# Mutating a minibinder against an Enterococcus transposase

The target is a transposase from Enterococcus, or possibly one domain of it.

Target sequence: FHIVQHLNRFFDAVRKRVMKTLDQKDPIQAKQYRQLKSLFKLLLKSEDRLDYNTLTKRRNYNWRLLTETEVVDRLLKISPELKTAYRYYQDLLTAYQEKDPDTFFQLLRAMPGEVPLELHHIKKAFFKYEKGIRLALLKKYSNARLENLHTGFCCKVLNLLSNKVE

The site is a mostly helical surface with a few loop residues, and it mixes charged, polar and hydrophobic side chains. The binder is an 80-residue minibinder with three helices.

Starting sequence: DDDDAFSNEPFMRQFQRFRDASPEGRQRILRRLAELIERARARLPRLAAQGARAPPAFLSTFSYLRYLKRIFRHNAAYLQ

All structures are computed, and every statement about binding rests on a prediction rather than a measurement. Each candidate is built from the reference, the best design so far, and compared with it.

## 1. F11->E, A54->E, L59->E

Compared with the reference, F11->E, A54->E and L59->E are predicted to reduce affinity greatly. Originally, F11 in helix 1 rests on target Y52, loop residue A54 on target Q106, and L59 in helix 3 on target Y88 and M111. The candidate cannot be placed reliably, plausibly because three nonpolar contacts would now have to bury charge. The start remains the reference.

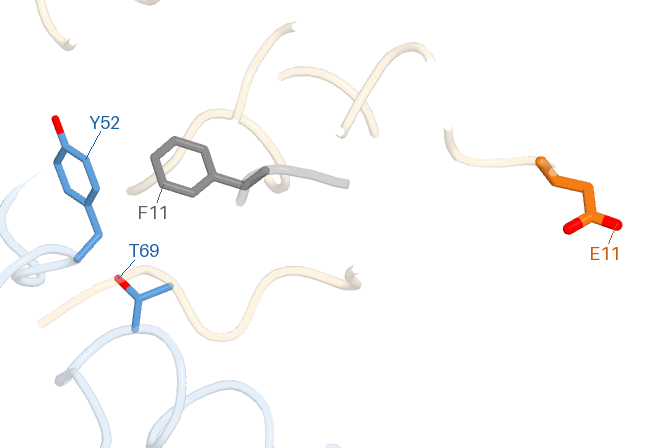
F11->E is overlaid on the earlier pose near target Y52 and T69, with the old side chain gray, the new one orange and target residues blue. In every panel, a dashed line is a polar contact in that particular model; the discussion ignores those that don't recur across predictions.

## 2. P10->N, M12->Q, Q16->L, A76->E

Were the binder to take on P10->N, M12->Q, Q16->L and A76->E, the predicted result would be improved binding. In helix 1, M12 only grazes target Y52 and T69, whereas glutamine hydrogen-bonds to T69 and the Y52 backbone. In helix 3, E76 replaces a marginal touch on target V157 with a salt bridge to target K156. Positions 10 and 16 make no lasting contact.

The new polar pairings may explain the gain, although the pose also shifts, bringing binder A34 against target L160 and L161. All four mutations carry forward.

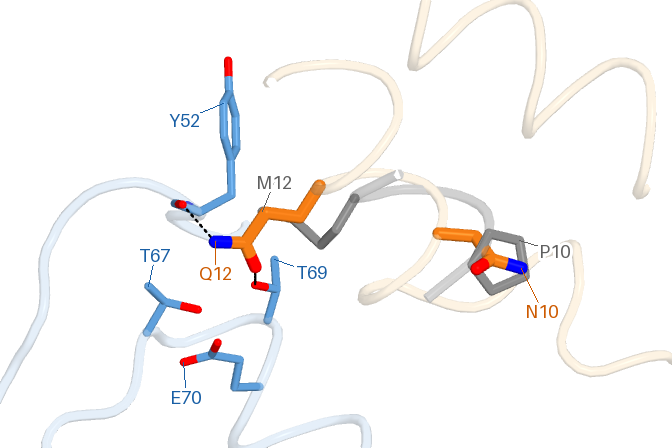
M12->Q and P10->N are shown with target Y52, T67, T69 and E70.

## 3. R31->L, F58->L, R70->E

In the model, R31->L, F58->L and R70->E seem to diminish affinity sharply. No dependable pose emerges. In the reference, R70 in helix 3 forms a salt bridge with target E47 and lies against D48, so glutamate would probably be repelled. F58 covers target T103, Q106, L107 and A110, a patch leucine may fill less well, while R31 merely brushes target L160. The reference stands.

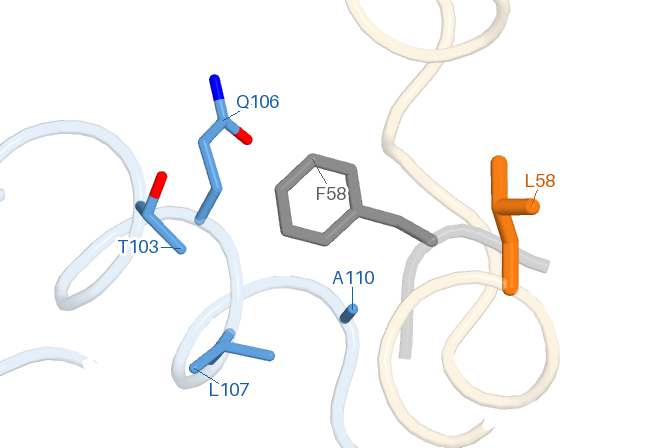
F58->L is overlaid on the earlier pose beside target T103, Q106, L107 and A110.

## 4. N8->Q, F15->N, L30->V, R31->N

This candidate carries N8->Q, F15->N, L30->V and R31->N, and is computed to bind far more weakly than the reference. Q8 keeps target T69 and D73 and adds E47 and V72. In helix 2, V30 stays peripheral and N31 reaches target K164. N15 still meets target Y52, but without an aromatic ring. That change, along with lost hydrogen bonds from binder Q12 and H74, may outweigh the additions. Nothing is kept.

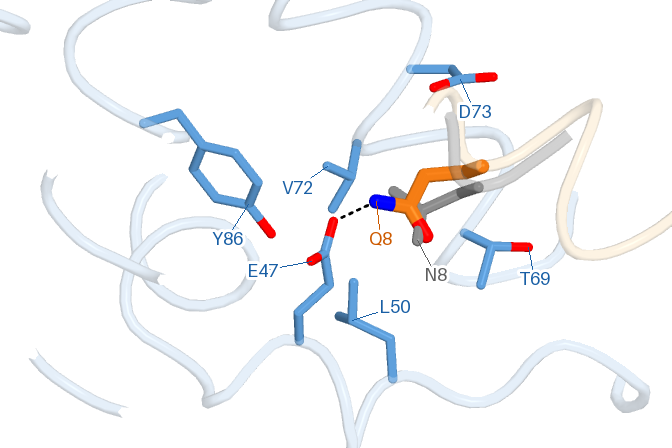
N8->Q is shown with target E47, T69, V72 and D73.

## 5. P55->A, I71->S, N75->F

After P55->A, I71->S and N75->F, the binder is expected to bind more tightly. All three lie in helix 3. P55 hardly reaches target A110, whereas alanine settles against it as binder F58 gives up that contact. Positions 71 and 75 have no stable partner before or after, and binder N8 gains a hydrogen bond to target E47. A subtle reseating may be responsible, though no single mutation can be credited. This becomes the reference.

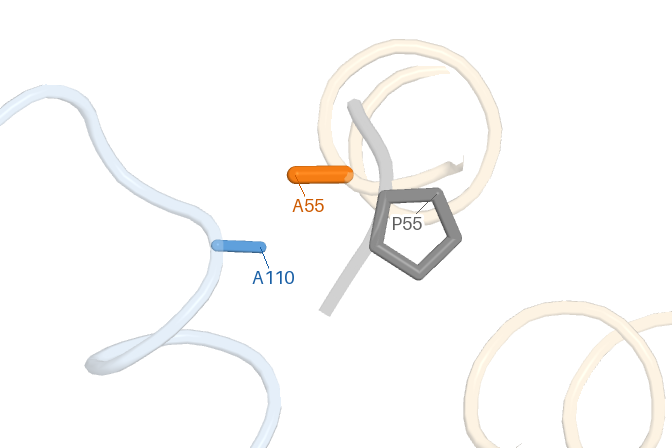
P55->A is shown beside target A110.

## 6. Q12->A, K69->E, R73->K, Y78->E

Relative to the reference, Q12->A, K69->E, R73->K and Y78->E are predicted to lower affinity substantially. Alanine erases the hydrogen bonds from Q12 to target T67, T69 and E70. Helix 3 loses the salt bridges from K69 to target E98 and from R73 to target D48, while E78 only skims target N53. Weaker pairing with this acidic surface is the likely cost, and the mutations are dropped.

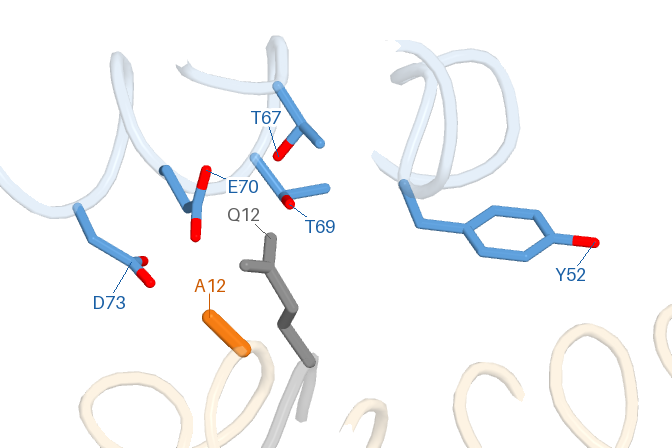
Q12->A is shown with target T67, T69 and E70.

## 7. F15->Y, S60->R, F72->Y

Adopting F15->Y, S60->R and F72->Y would leave predicted binding about the same. Y15 preserves the aromatic contact with target Y52, and position 60 remains unengaged. F72 lies against target F153, K156, V157 and L160, but tyrosine holds none of them steadily. The contacts do not explain why this costs so little. The reference is unchanged.

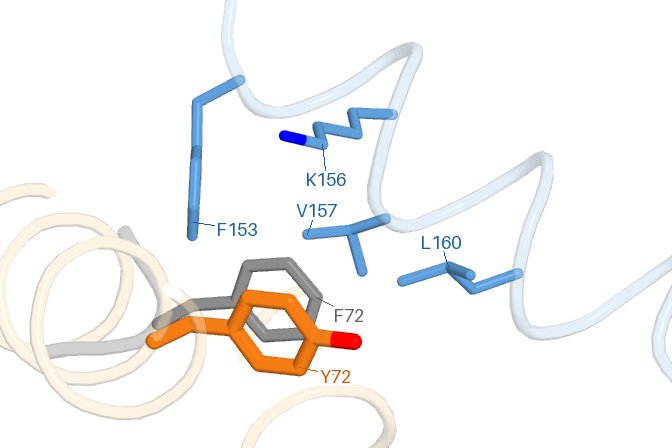
F72->Y is shown with target F153, K156, V157 and L160.

## 8. A34->I, R66->S, F72->I

A34->I, R66->S and F72->I appear to cut modelled affinity severely. R66 in helix 3 forms salt bridges with target E47 and D91, whereas the short, neutral serine scarcely reaches D91 and T94. I34 trades target L161 for V157 and L158, and I72 retains only target F153. Since candidate 7 tolerates lost contacts at position 72, the missing arginine is a likelier cause, though it is not tested alone. The reference stays.

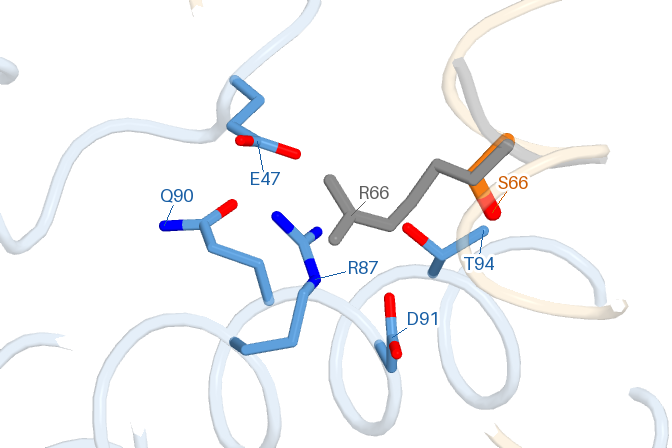
R66->S is shown with target E47, Q90, D91 and T94.

## 9. Q12->E, Q27->E, E76->V

With Q12->E, Q27->E and E76->V, the candidate is computed to bind much more weakly than the reference. Its placement is uncertain, so only the old contacts offer clues. E12 would put a negative charge beside target E70, and V76 cannot keep the salt bridge to target K156. Q27 in helix 2 has only a glancing contact with target L160 to lose. None carries forward.

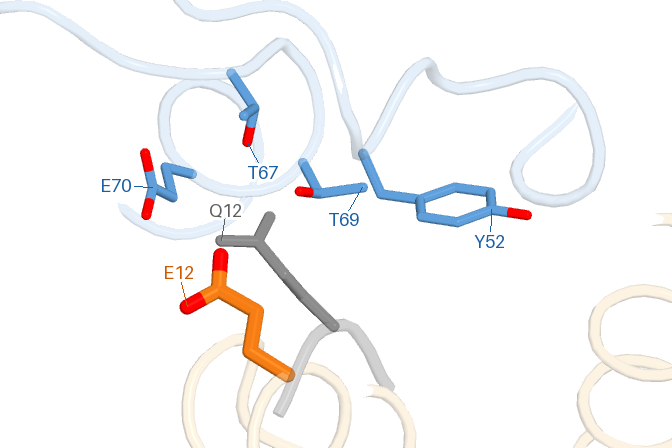
Q12->E is overlaid on the earlier pose near target Y52, T67, T69 and E70.

## 10. R41->W, F72->T, H74->L, E76->W

After R41->W, F72->T, H74->L and E76->W, the binder is expected to bind far more loosely. L74 still touches target Y52 but lacks histidine's hydrogen bonds to target D48 and Y52. W76 exchanges the salt bridge with target K156 for contact with L160. T72 keeps only target F153, and the formerly peripheral position 41 now meets target H150. Added bulk apparently fails to replace the polar bonds, and the reference holds.

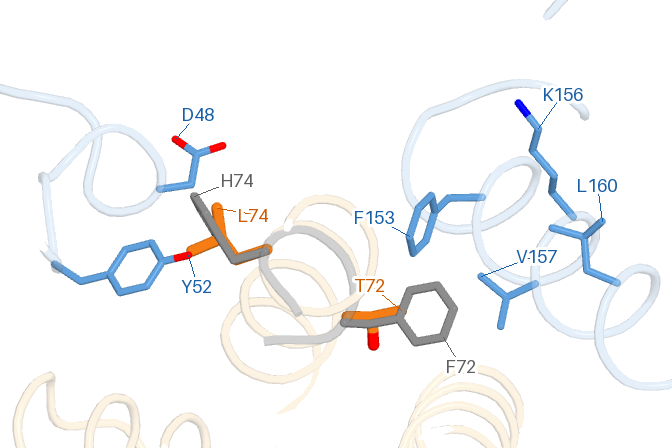
F72->T and H74->L are shown with target D48, Y52, F153, K156, V157 and L160.

## 11. N8->Y, S63->K, R66->E

Against the reference, N8->Y, S63->K and R66->E are predicted to reduce affinity greatly. E66 loses the salt bridges to target E47 and D91 and sits near the like charge of target E98. K63 gives up serine's hydrogen bond to target D91 and lies against R87. Y8 gains target L50, Y52 and Y86, but the charge mismatch along helix 3 probably dominates. The candidate is set aside.

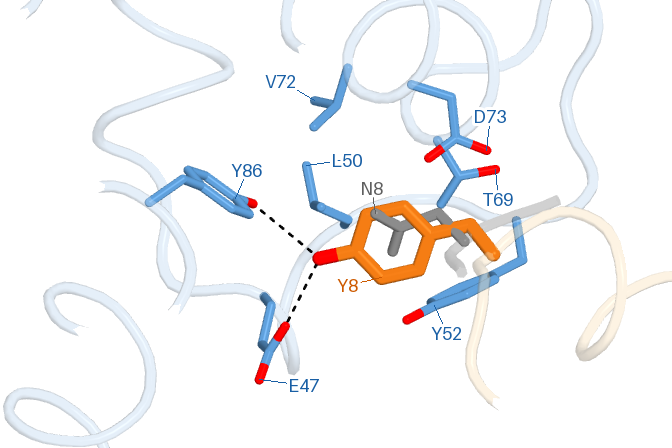
N8->Y is shown with target E47, L50, Y52, D73 and Y86.

## 12. N8->H, F58->L, S63->H

Were the binder to take on N8->H, F58->L and S63->H, modelled binding would weaken. H8 keeps its backbone hydrogen bond to target D73 but not the side-chain one. L58 holds target Q106 and loses L107, while H63 bonds to target R87 instead of D91. Any of these could contribute, as could the bonds binder Q12 loses to target T67 and E70. The reference is retained.

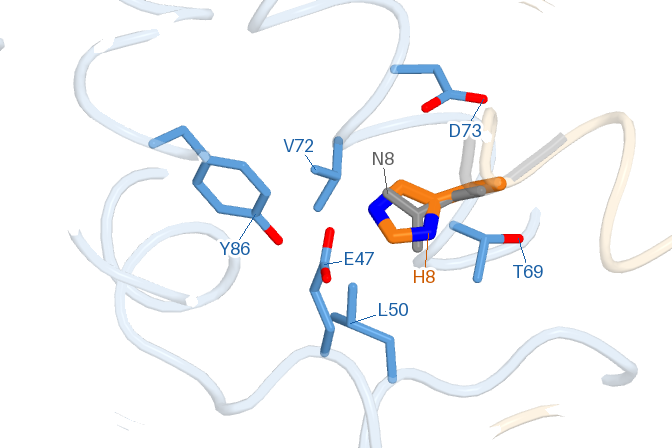
N8->H is shown with target E47, T69, V72 and D73.

## 13. R41->E, F58->N, K69->M, R70->Y

R41->E, F58->N, K69->M and R70->Y seem to diminish computed affinity drastically. The model finds no trustworthy arrangement. Helix 3 loses the positive charges of K69, facing target E98, and R70, facing target E47 and D48. It also loses the F58 ring against target Q106 and L107. These losses plausibly matter more than the change at R41, which only grazes target F153 and C154. Nothing is adopted.

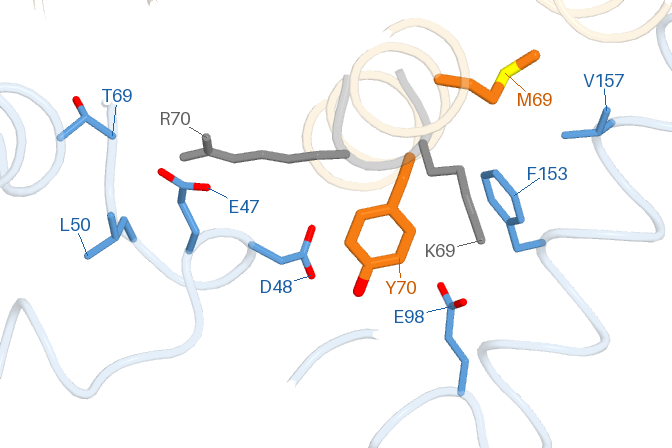
R70->Y and K69->M are overlaid on the earlier pose with target E47, D48, E98 and F153.

## 14. L16->Q, R17->Q, R26->Q, A55->P

This candidate combines L16->Q, R17->Q, R26->Q and A55->P, and is predicted to bind more weakly than the reference. Positions 16, 17 and 26 have no consistent partner in either design, and proline touches target A110 as alanine does. Binder Q12 loses its hydrogen bond to target E70, but binder R70 gains a salt bridge to target E47. The contacts give no clear explanation. The reference remains.

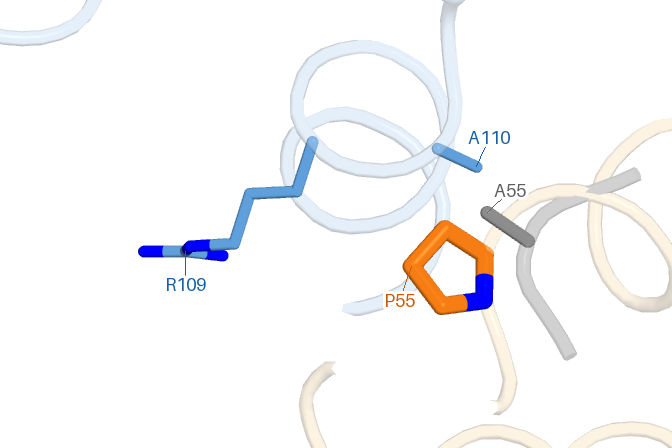
A55->P is shown beside target R109 and A110.

## 15. F15->W, R31->N, A34->S, A55->V

After F15->W, R31->N, A34->S and A55->V, much looser binding is expected. No reliable pose is available. Larger side chains at 15 and 55 might crowd target Y52 and A110, respectively. In helix 2, S34 would put a hydroxyl against target L161, and N31 shortens the side chain that meets target K164. These mutations are discarded.

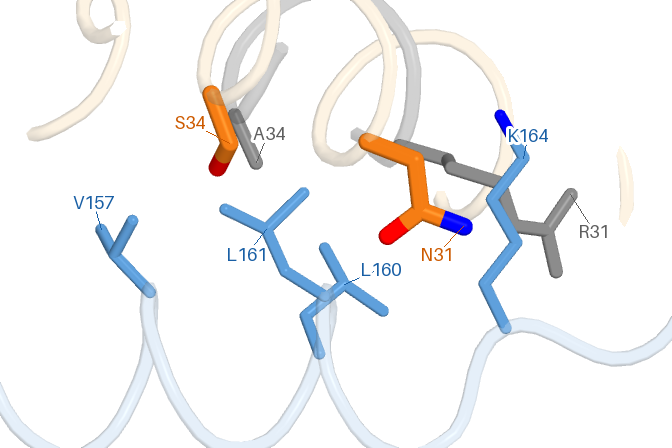
R31->N and A34->S are overlaid on the earlier pose near target V157, L160, L161 and K164.

## What the predictions favor

The best design is candidate 5, predicted to bind far better than the start. It carries P10->N, M12->Q, Q16->L, P55->A, I71->S, N75->F and A76->E.

Final sequence: DDDDAFSNENFQRQFLRFRDASPEGRQRILRRLAELIERARARLPRLAAQGARAAPAFLSTFSYLRYLKRSFRHFEAYLQ

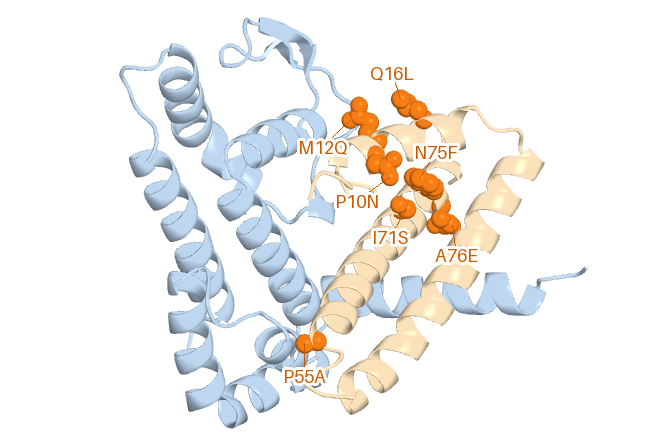
The final complex shows the target in pale blue, the binder in pale orange and side chains that differ from the start as orange spheres.

Because mutations always come in groups, individual preferences are inferences. The predictions favor a basic face on helix 3, with R66, K69, R70 and R73 meeting target E47, D48, D91 and E98. On the same helix, they favor hydrogen bonds from S63 to target D91 and from H74 to target D48, and an acid at 76 opposite target K156. In helix 1, the neutral amides N8 and Q12 suit the target's polar stretch from T67 to D73.

Nonpolar contacts complete the interface: aromatic rings at 11 and 15 on target Y52, F58 and the unmutated F62 on target L107, L59 on target M111, and small alanines at 34 and 55. Tyrosine appears tolerated at 15 and 72. The predictions argue against replacing R66 or R70, setting acids beside the target's acids, putting charge into nonpolar contacts, and trading polar bonds for hydrophobic bulk.